# Side-chain changes in a minibinder against YeiL

The surface this binder covers on YeiL, a transcriptional regulator from Clostridia, is mostly helical, with hydrophobic side chains lying among polar and charged ones. The binder has 93 residues and meets this surface mainly through helices 1 and 4, with help from helix 3. All complexes here are modeled, and all binding outcomes are predicted rather than measured.

Target sequence: MIIITDNKKLTKYIYDNKIDEIFGKDIIPFAKLLFFNKNEHICRADEKLDYLYFLVEGRAKVYTLLRNGKILSYRFYDSLEVIGDIEFIHQDRANSNIEVIENTYCIGIPIEIIKMNYLNDSSFLKYMCESLANKLKSFSKASSINLLYPLENRVANYLLTNNNETGTYYNFTEMSELLGTSYRHLLRILDKLSKNNTIQKDGNIIQIIDLELLKEMSEDLF

Starting binder: MSRKNKIYVQMFEKIDEAVKLLDESPDNYEEAKKLALEAIDRFLEEEKNSNFYKEIERMKEIKEKVENGEAPLLQLLAIILAALLTAFLKYQQ

This is the structural model for those sequences.
């Protein structure tokens, strides 16, 4: 984690993401612009959180480990997500591991500043309620999609959402965990799509060959 | 949608409505309080035999505070939503 000291960049992210509307402009002197390199952790389970983190650019995965070190569950956060909201409200240590999967910027608001000045602030509390309600709604929708749609449809949607025009590198272990399937089952589906010329798979690099067929396979996920 | 997902969505929707009622007017306090208690009671009934001991204990504490007016209702609604989300995420595992 690197603290970026460019005050103009910090202020731009705060205003662009309306963080000044949550806390008022008096928060700006206390806010930190935080940078994470790909694969760095924002937090690890059982760590004390120093900040409420607003993800303003990049992506993170949220995961829980079993006692044997295997991953139990995954979720993904994109920009405009708040991290540490549950832990702040419950006054708990981190419940999950949060790892950035690309270069990521966060606005960090020190927990101690929030405790001192915002515990009874109506604007902050309203924002926290709205954020938590939206997370539950979003996760409920994603869970229903997983129950109703075959893995092939979910794979097709994932490729359409994340692929670029020249081909995209995929970590298939991460992809299988996101899609709630085994690594082997994912590879069988990708091989099937390659054999029917929907995609071209060259190791971990996938290029979409038949965009229209892939769109048809992804039907009704949006 | 599974039965459990539907129940969690219903509980969450009650709390989301309570937040909106308080945002519209402080005159909606009693209606928002009723929705909060209904969501808590639904959670406690549905999870009485589960292993979500921490969330159950939190909800019992929150229920008492809501009933007695021991804290700002908006603060208690945030705690209810955090507990619901925590239990929902554990259920998805």
């Amino acid at each position: 984690m690197i603290i970026i000291t460019d005050n103009k960049k910090l202020t731009k992210y705060i205003y662009d993401n309306k963080i000044d509307e949550i806390f008022g402009k008096d928060i700006i002197p206390f806010a930190k612009l935080l940078f994470f390199n790909k694969n760095e952790h924002i937090c690890r389970a059982d760590e004390k959180l120093d900040y409420l983190y607003f993800l303003v650019e990049g992506r993170a995965k949220v995961y829980t480990l079993l006692r044997n070190g295997k991953i139990l569950s995954y979720r993904f956060y994109d920009s405009l997500e708040v991290i540490g909201d549950i832990e702040f409200i419950h006054q708990d240590r981190a419940n999950s591991n949060i790892e950035v999967i690309e270069n990521t910027y966060c606005i960090g608001i020190p927990i101690e500043i929030i405790k001192m000045n915002y515990l009874n602030d109506s604007s902050f509390l309203k924002y926290m309620c709205e954020s938590l309600a939206n997370k539950l709604k979003s996760f409920s929708k994603a869970s229903s999609i997983n129950l109703l749609y075959p893995l092939e449809n979910r794979v097709a949607n994932y490729l359409l959402t994340n692929n670029n025009e020249t081909g995209t590198y995929y970590n298939f272990t991460e992809m299988s965990e996101l899609l709630g399937t085994s690594y082997r089952h994912l590879l069988r589906i990708l091989d099937k799509l390659s054999k029917n010329n929907t995609i071209q798979k060259d190791g971990n690099i996938i290029q979409i060959i038949d965009l229209e067929l892939l769109k048809e396979m992804s039907e009704d996920l949006f | 949608m599974s039965r459990k997902n539907k129940i969690y969505v219903q509980m969450f929707e009650k709390i989301d409505e309570a937040v909106k009622l308080l945002d519209e007017s402080p005159d909606n306090y009693e209606e928002a309080k009723k929705l909060a208690l209904e969501a808590i009671d639904r959670f406690l009934e549905e999870e009485k035999n589960s292993n979500f001991y921490k969330e159950i204990e939190r909800m019992k504490e929150i229920k008492e505070k809501v009933e007695n007016g021991e804290a700002p209702l908006l603060q208690l609604l945030a705690i209810i939503l955090a507990a619901l989300l925590t239990a929902f995420l554990k259920y998805q595992q």

Each step changes the binder and is compared with the reference, the best design up to that point.

## Step 1: P72N

The P72N variant is predicted to bind the target far better. In a binder loop, Pro72 only grazes the target's Asn120. Asn72 hydrogen-bonds to that residue's backbone and to target Ser122, and rests against target Leu125. Unlike proline, asparagine can donate hydrogen bonds, which plausibly suits this polar spot. P72N is carried forward.

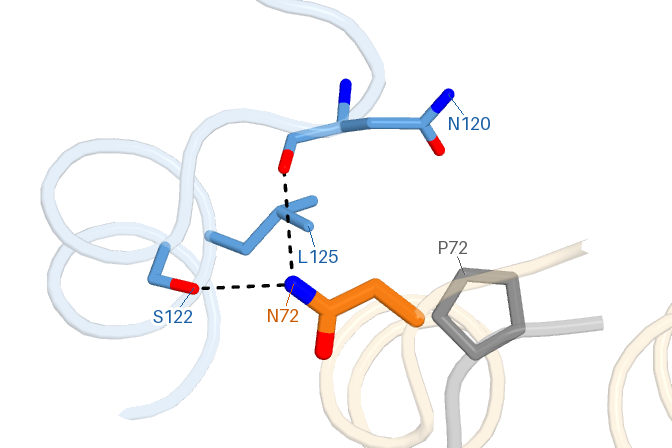
P72N beside target Asn120, Ser122 and Leu125, with the old side chain gray, the new one orange and target residues blue. In every panel, a dashed line is a polar contact in that particular model; only those that persist from model to model count as bonds in the text.

## Step 2: F12I+K54E+L81F

Under F12I+K54E+L81F, predicted affinity falls sharply. On helix 1, Phe12 touches target Ala133, Leu136 and Lys137, whereas Ile12 reaches only Leu136. On helix 3, Glu54 gives up lysine's salt bridge to target Asp92 and its hydrogen bond to the backbone of target Gln91. On helix 4, Phe81 keeps target Cys129 and Leu132 and adds Ala133. The loss cannot be assigned to any one change, and none is kept.

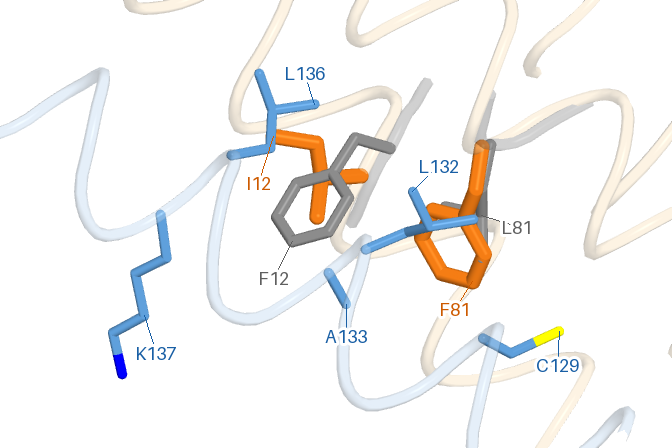
L81F and F12I with target Cys129, Leu132, Ala133, Leu136 and Lys137.

## Step 3: R58P

Against the reference, R58P is computed to bind much more weakly. Binder Arg58 lies against target Gln91, while proline finds no lasting contact. Proline also lacks the backbone amide hydrogen that a helix uses, so it may distort helix 3. Arginine stays.

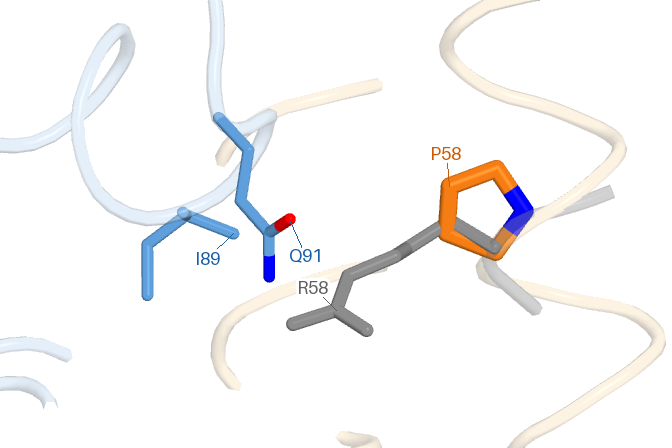
R58P near target Ile89 and Gln91.

## Step 4: D16E

Carrying D16E, the modeled complex appears about as stable as the reference. Either acid on helix 1 forms a salt bridge with target Lys137, and the longer glutamate also touches target Ala133. Preserving the charge pair may explain the tie. Aspartate stays.

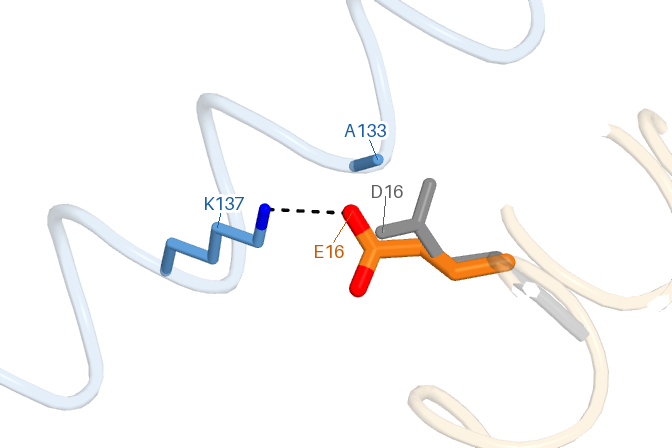
D16E with target Ala133 and Lys137.

## Step 5: L74I

According to the model, L74I likely diminishes binding greatly. On helix 4, Leu74 contacts target Ser122 and Leu125, but isoleucine keeps only Leu125. Binder Asn72 loses both of these partners, and binder Gln75 loses Leu125. Isoleucine branches closer to the backbone, which may upset the fit of this whole corner. Leucine stays.

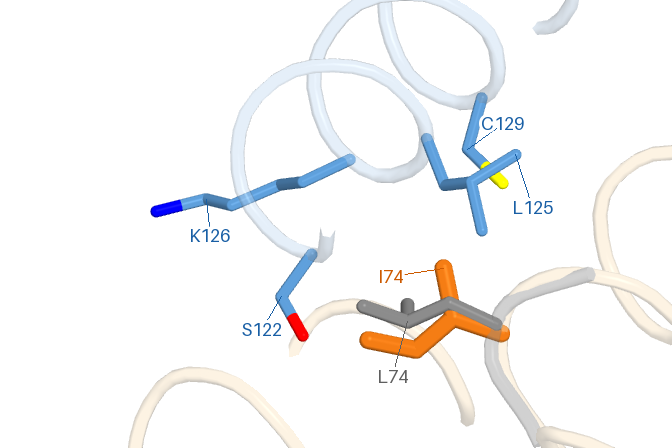
L74I among target Ser122, Leu125, Lys126 and Cys129.

## Step 6: A83T

The A83T variant is predicted to bind about as well as the reference. On helix 4, Ala83 has a backbone hydrogen bond to target His90, and threonine adds a side-chain bond. Elsewhere, binder Arg58 gains contact with His90, while binder Asn72 loses its hydrogen bonds to the target. Gains and losses may cancel, and the reference stands.

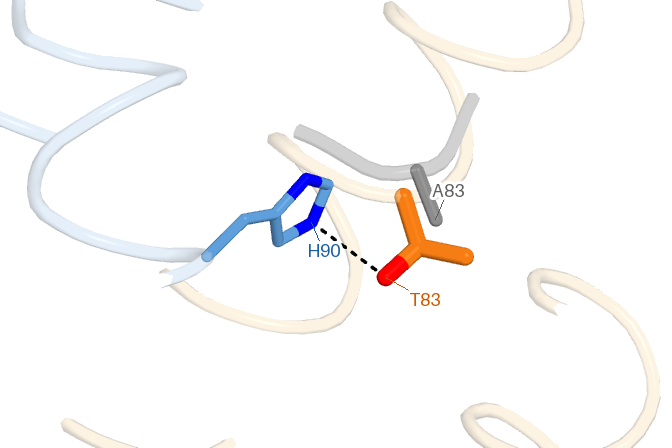
A83T beside target His90.

## Step 7: A83E

Under A83E, predicted affinity moves downward. Binder Glu83 touches and hydrogen-bonds to target His90, but alanine's backbone bond is gone, as is the salt bridge from binder Lys54 to target Asp92. A larger, negative side chain may be awkward so near that acidic residue. The change is dropped.

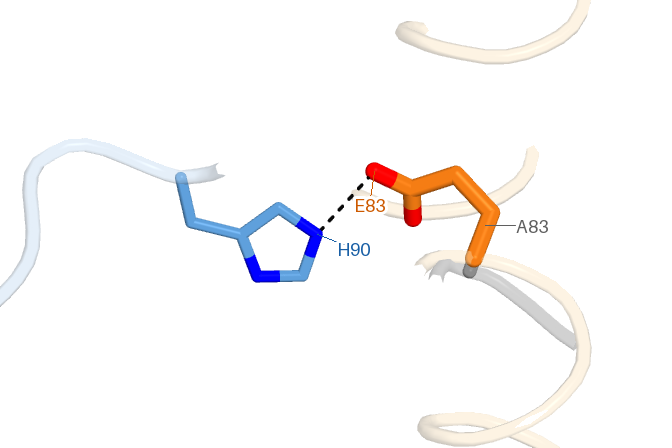
A83E beside target His90.

## Step 8: R58Y+A82I+L89M

Compared with the reference, R58Y+A82I+L89M gives far weaker computed binding. Binder Tyr58 contacts target His90 in place of Gln91, and binder Met89 meets target Phe139 as leucine does. On helix 4, Ile82 keeps alanine's packing against target Ile89, His90 and Leu132 and adds Ile86, but loses the backbone hydrogen bond to His90. Crowding at position 82 is a possible cause, though no variant isolates it. The set is dropped.

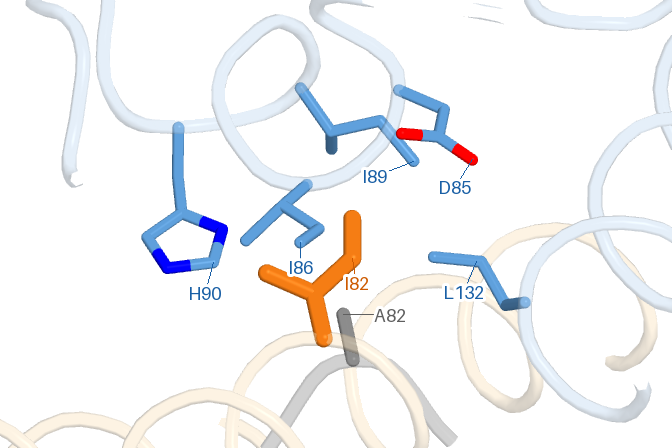
A82I among target Asp85, Ile86, Ile89, His90 and Leu132.

## Step 9: L89I

With L89I, the modeled complex looks roughly as stable as the reference. Both side chains, late in helix 4, lean on target Phe139, suggesting that this site tolerates a shift in branching. Leucine stays.

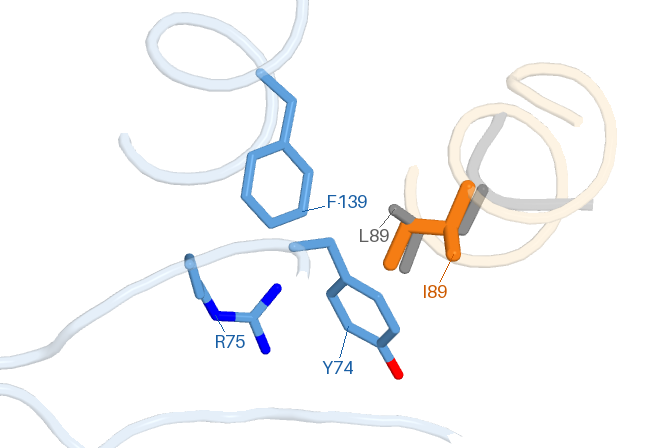
L89I with target Tyr74, Arg75 and Phe139.

## Step 10: F12V

The model indicates that F12V likely enhances binding. Binder Val12 retains phenylalanine's contacts with target Ala133, Leu136 and Lys137. Meanwhile, binder Val9 reaches target Leu136, binder Leu81 reaches target Ala133, and binder Thr86 hydrogen-bonds to target His90, although some other contacts lapse. The smaller side chain may let the helices settle differently. The similar isoleucine in step 2 comes with other changes, so it offers no clean comparison. F12V joins the reference.

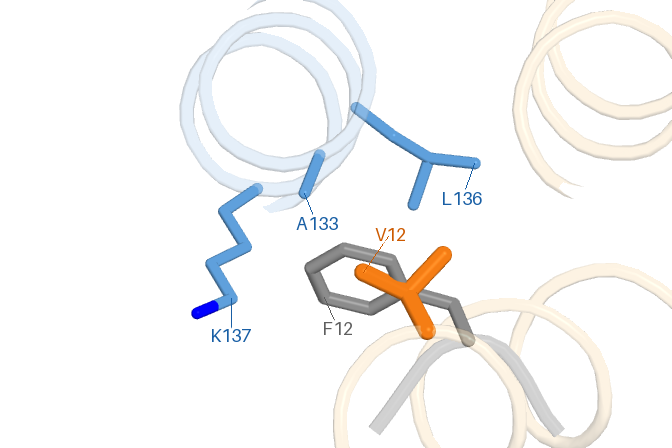
F12V facing target Ala133, Leu136 and Lys137.

## Step 11: V19F+E55Y+L81W

The V19F+E55Y+L81W variant is expected to bind about the same. Binder Phe19 extends valine's contact with target Cys129 to Lys126 and Glu130. Binder Tyr55 keeps target His90 and adds a hydrogen bond to target Asp92. However, binder Trp81 loses target Leu132, and binder Val9 and Val12 lose contacts too. The added bulk seems to trade one contact for another, and the set is not kept.

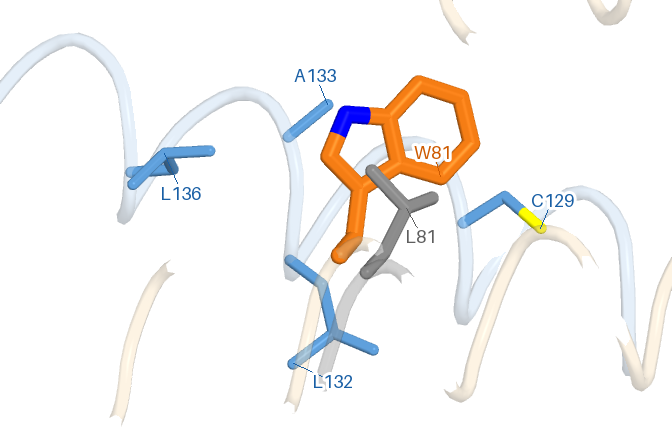
L81W with target Cys129, Leu132, Ala133 and Leu136.

## Step 12: Q75F

Under Q75F, predicted affinity hardly moves. On helix 4, both glutamine and phenylalanine lie against target Leu125, so the ring finds no new partner here. The reference is unchanged.

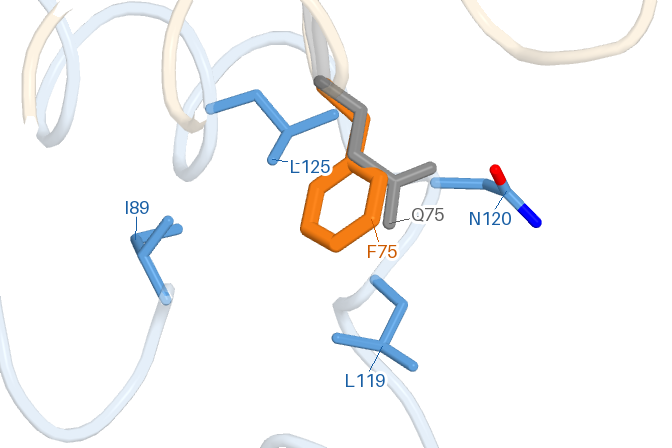
Q75F near target Ile89, Leu119, Asn120 and Leu125.

## Step 13: Q75F+I79A+A83T

Against the reference, Q75F+I79A+A83T is computed to bind more strongly. Shortening binder Ile79 to alanine largely frees target Ile89, and binder Phe75 now spans target Ile89 and Leu125. Binder Thr83 hydrogen-bonds to target His90, which Ala83 only brushes, and binder Arg58 gains a salt bridge to target Asp92.

Q75F alone is neutral, as is A83T on an earlier reference. One reading is that Ala79 makes room for the ring, but I79A is never tested alone, so the credit belongs to the set. All three changes are carried forward.

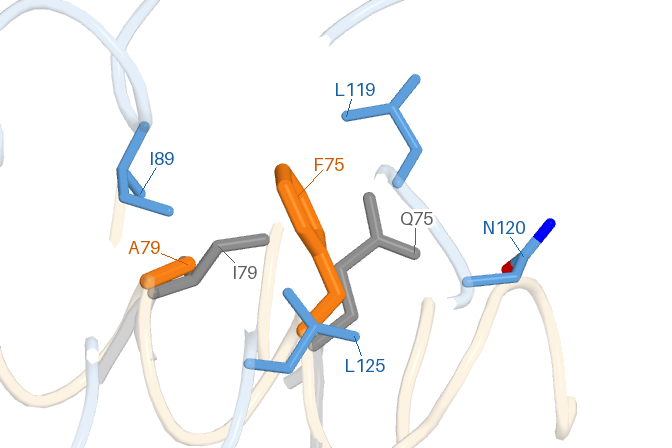
Q75F and I79A near target Ile89, Leu119, Asn120 and Leu125.

## Step 14: K54E+L84E+Q92R

Carrying K54E+L84E+Q92R, the modeled complex appears about as stable as the reference. Binder Lys54 now scarcely reaches target Asp92, and glutamate puts a like charge nearby. Binder position 84 only skims target Leu136 with either side chain. Binder Arg92 keeps glutamine's hydrogen bond to target Ser143, adds a bond to its backbone and touches target Leu147. These gains may offset the repulsion. The set is not kept.

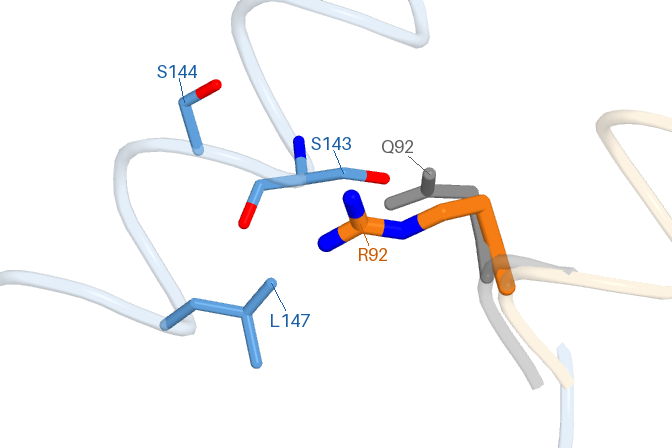
Q92R with target Ser143, Ser144 and Leu147.

## Step 15: R58N

By the model's account, R58N likely has little effect on binding. Binder Arg58 contacts and hydrogen-bonds to target His90 and pairs with target Asp92, whereas asparagine hardly reaches His90. The contacts do not explain the tie, but it suggests that proline's cost in step 3 comes from the backbone. Arginine stays.

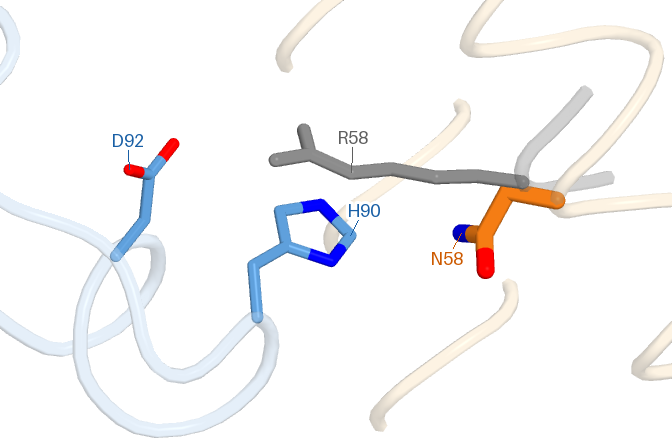
R58N near target His90 and Asp92.

## The resulting design

The best design overall comes from step 13 and carries F12V+P72N+Q75F+I79A+A83T. It is predicted to bind far better than the start, with a confidently modeled interface.

Final binder: MSRKNKIYVQMVEKIDEAVKLLDESPDNYEEAKKLALEAIDRFLEEEKNSNFYKEIERMKEIKEKVENGEANLLFLLAAILATLLTAFLKYQQ

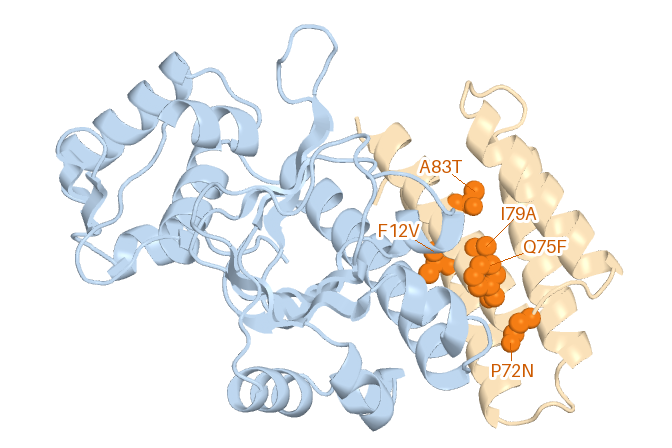
The final complex, with the target pale blue, the binder pale orange and side chains that differ from the start as orange spheres.

## What this target wants from a binder

The predictions favor a hydrophobic face on helix 4. Binder Leu74 and Phe75 cover target Leu125, binder Leu81 and Ala82 meet target Leu132, and binder Leu85, Phe88 and Leu89 gather around target Phe139. In the binder, Phe75 is favored together with a small Ala79 and with Thr83, which hydrogen-bonds to target His90.

On helix 1, the predictions prefer compact valine to phenylalanine at position 12, while acids at 16 and 23 pair with target Lys137 and Lys126. Asparagine is strongly favored over proline at binder position 72, although its hydrogen bonds do not persist in the final model. Binder positions 16, 58 and 89 accept glutamate, asparagine and isoleucine, respectively.

The predictions argue against proline at binder position 58, isoleucine at 74, glutamate at 83 and, less certainly, extra bulk at 82. Larger side chains and added contacts do not by themselves assure better predicted binding.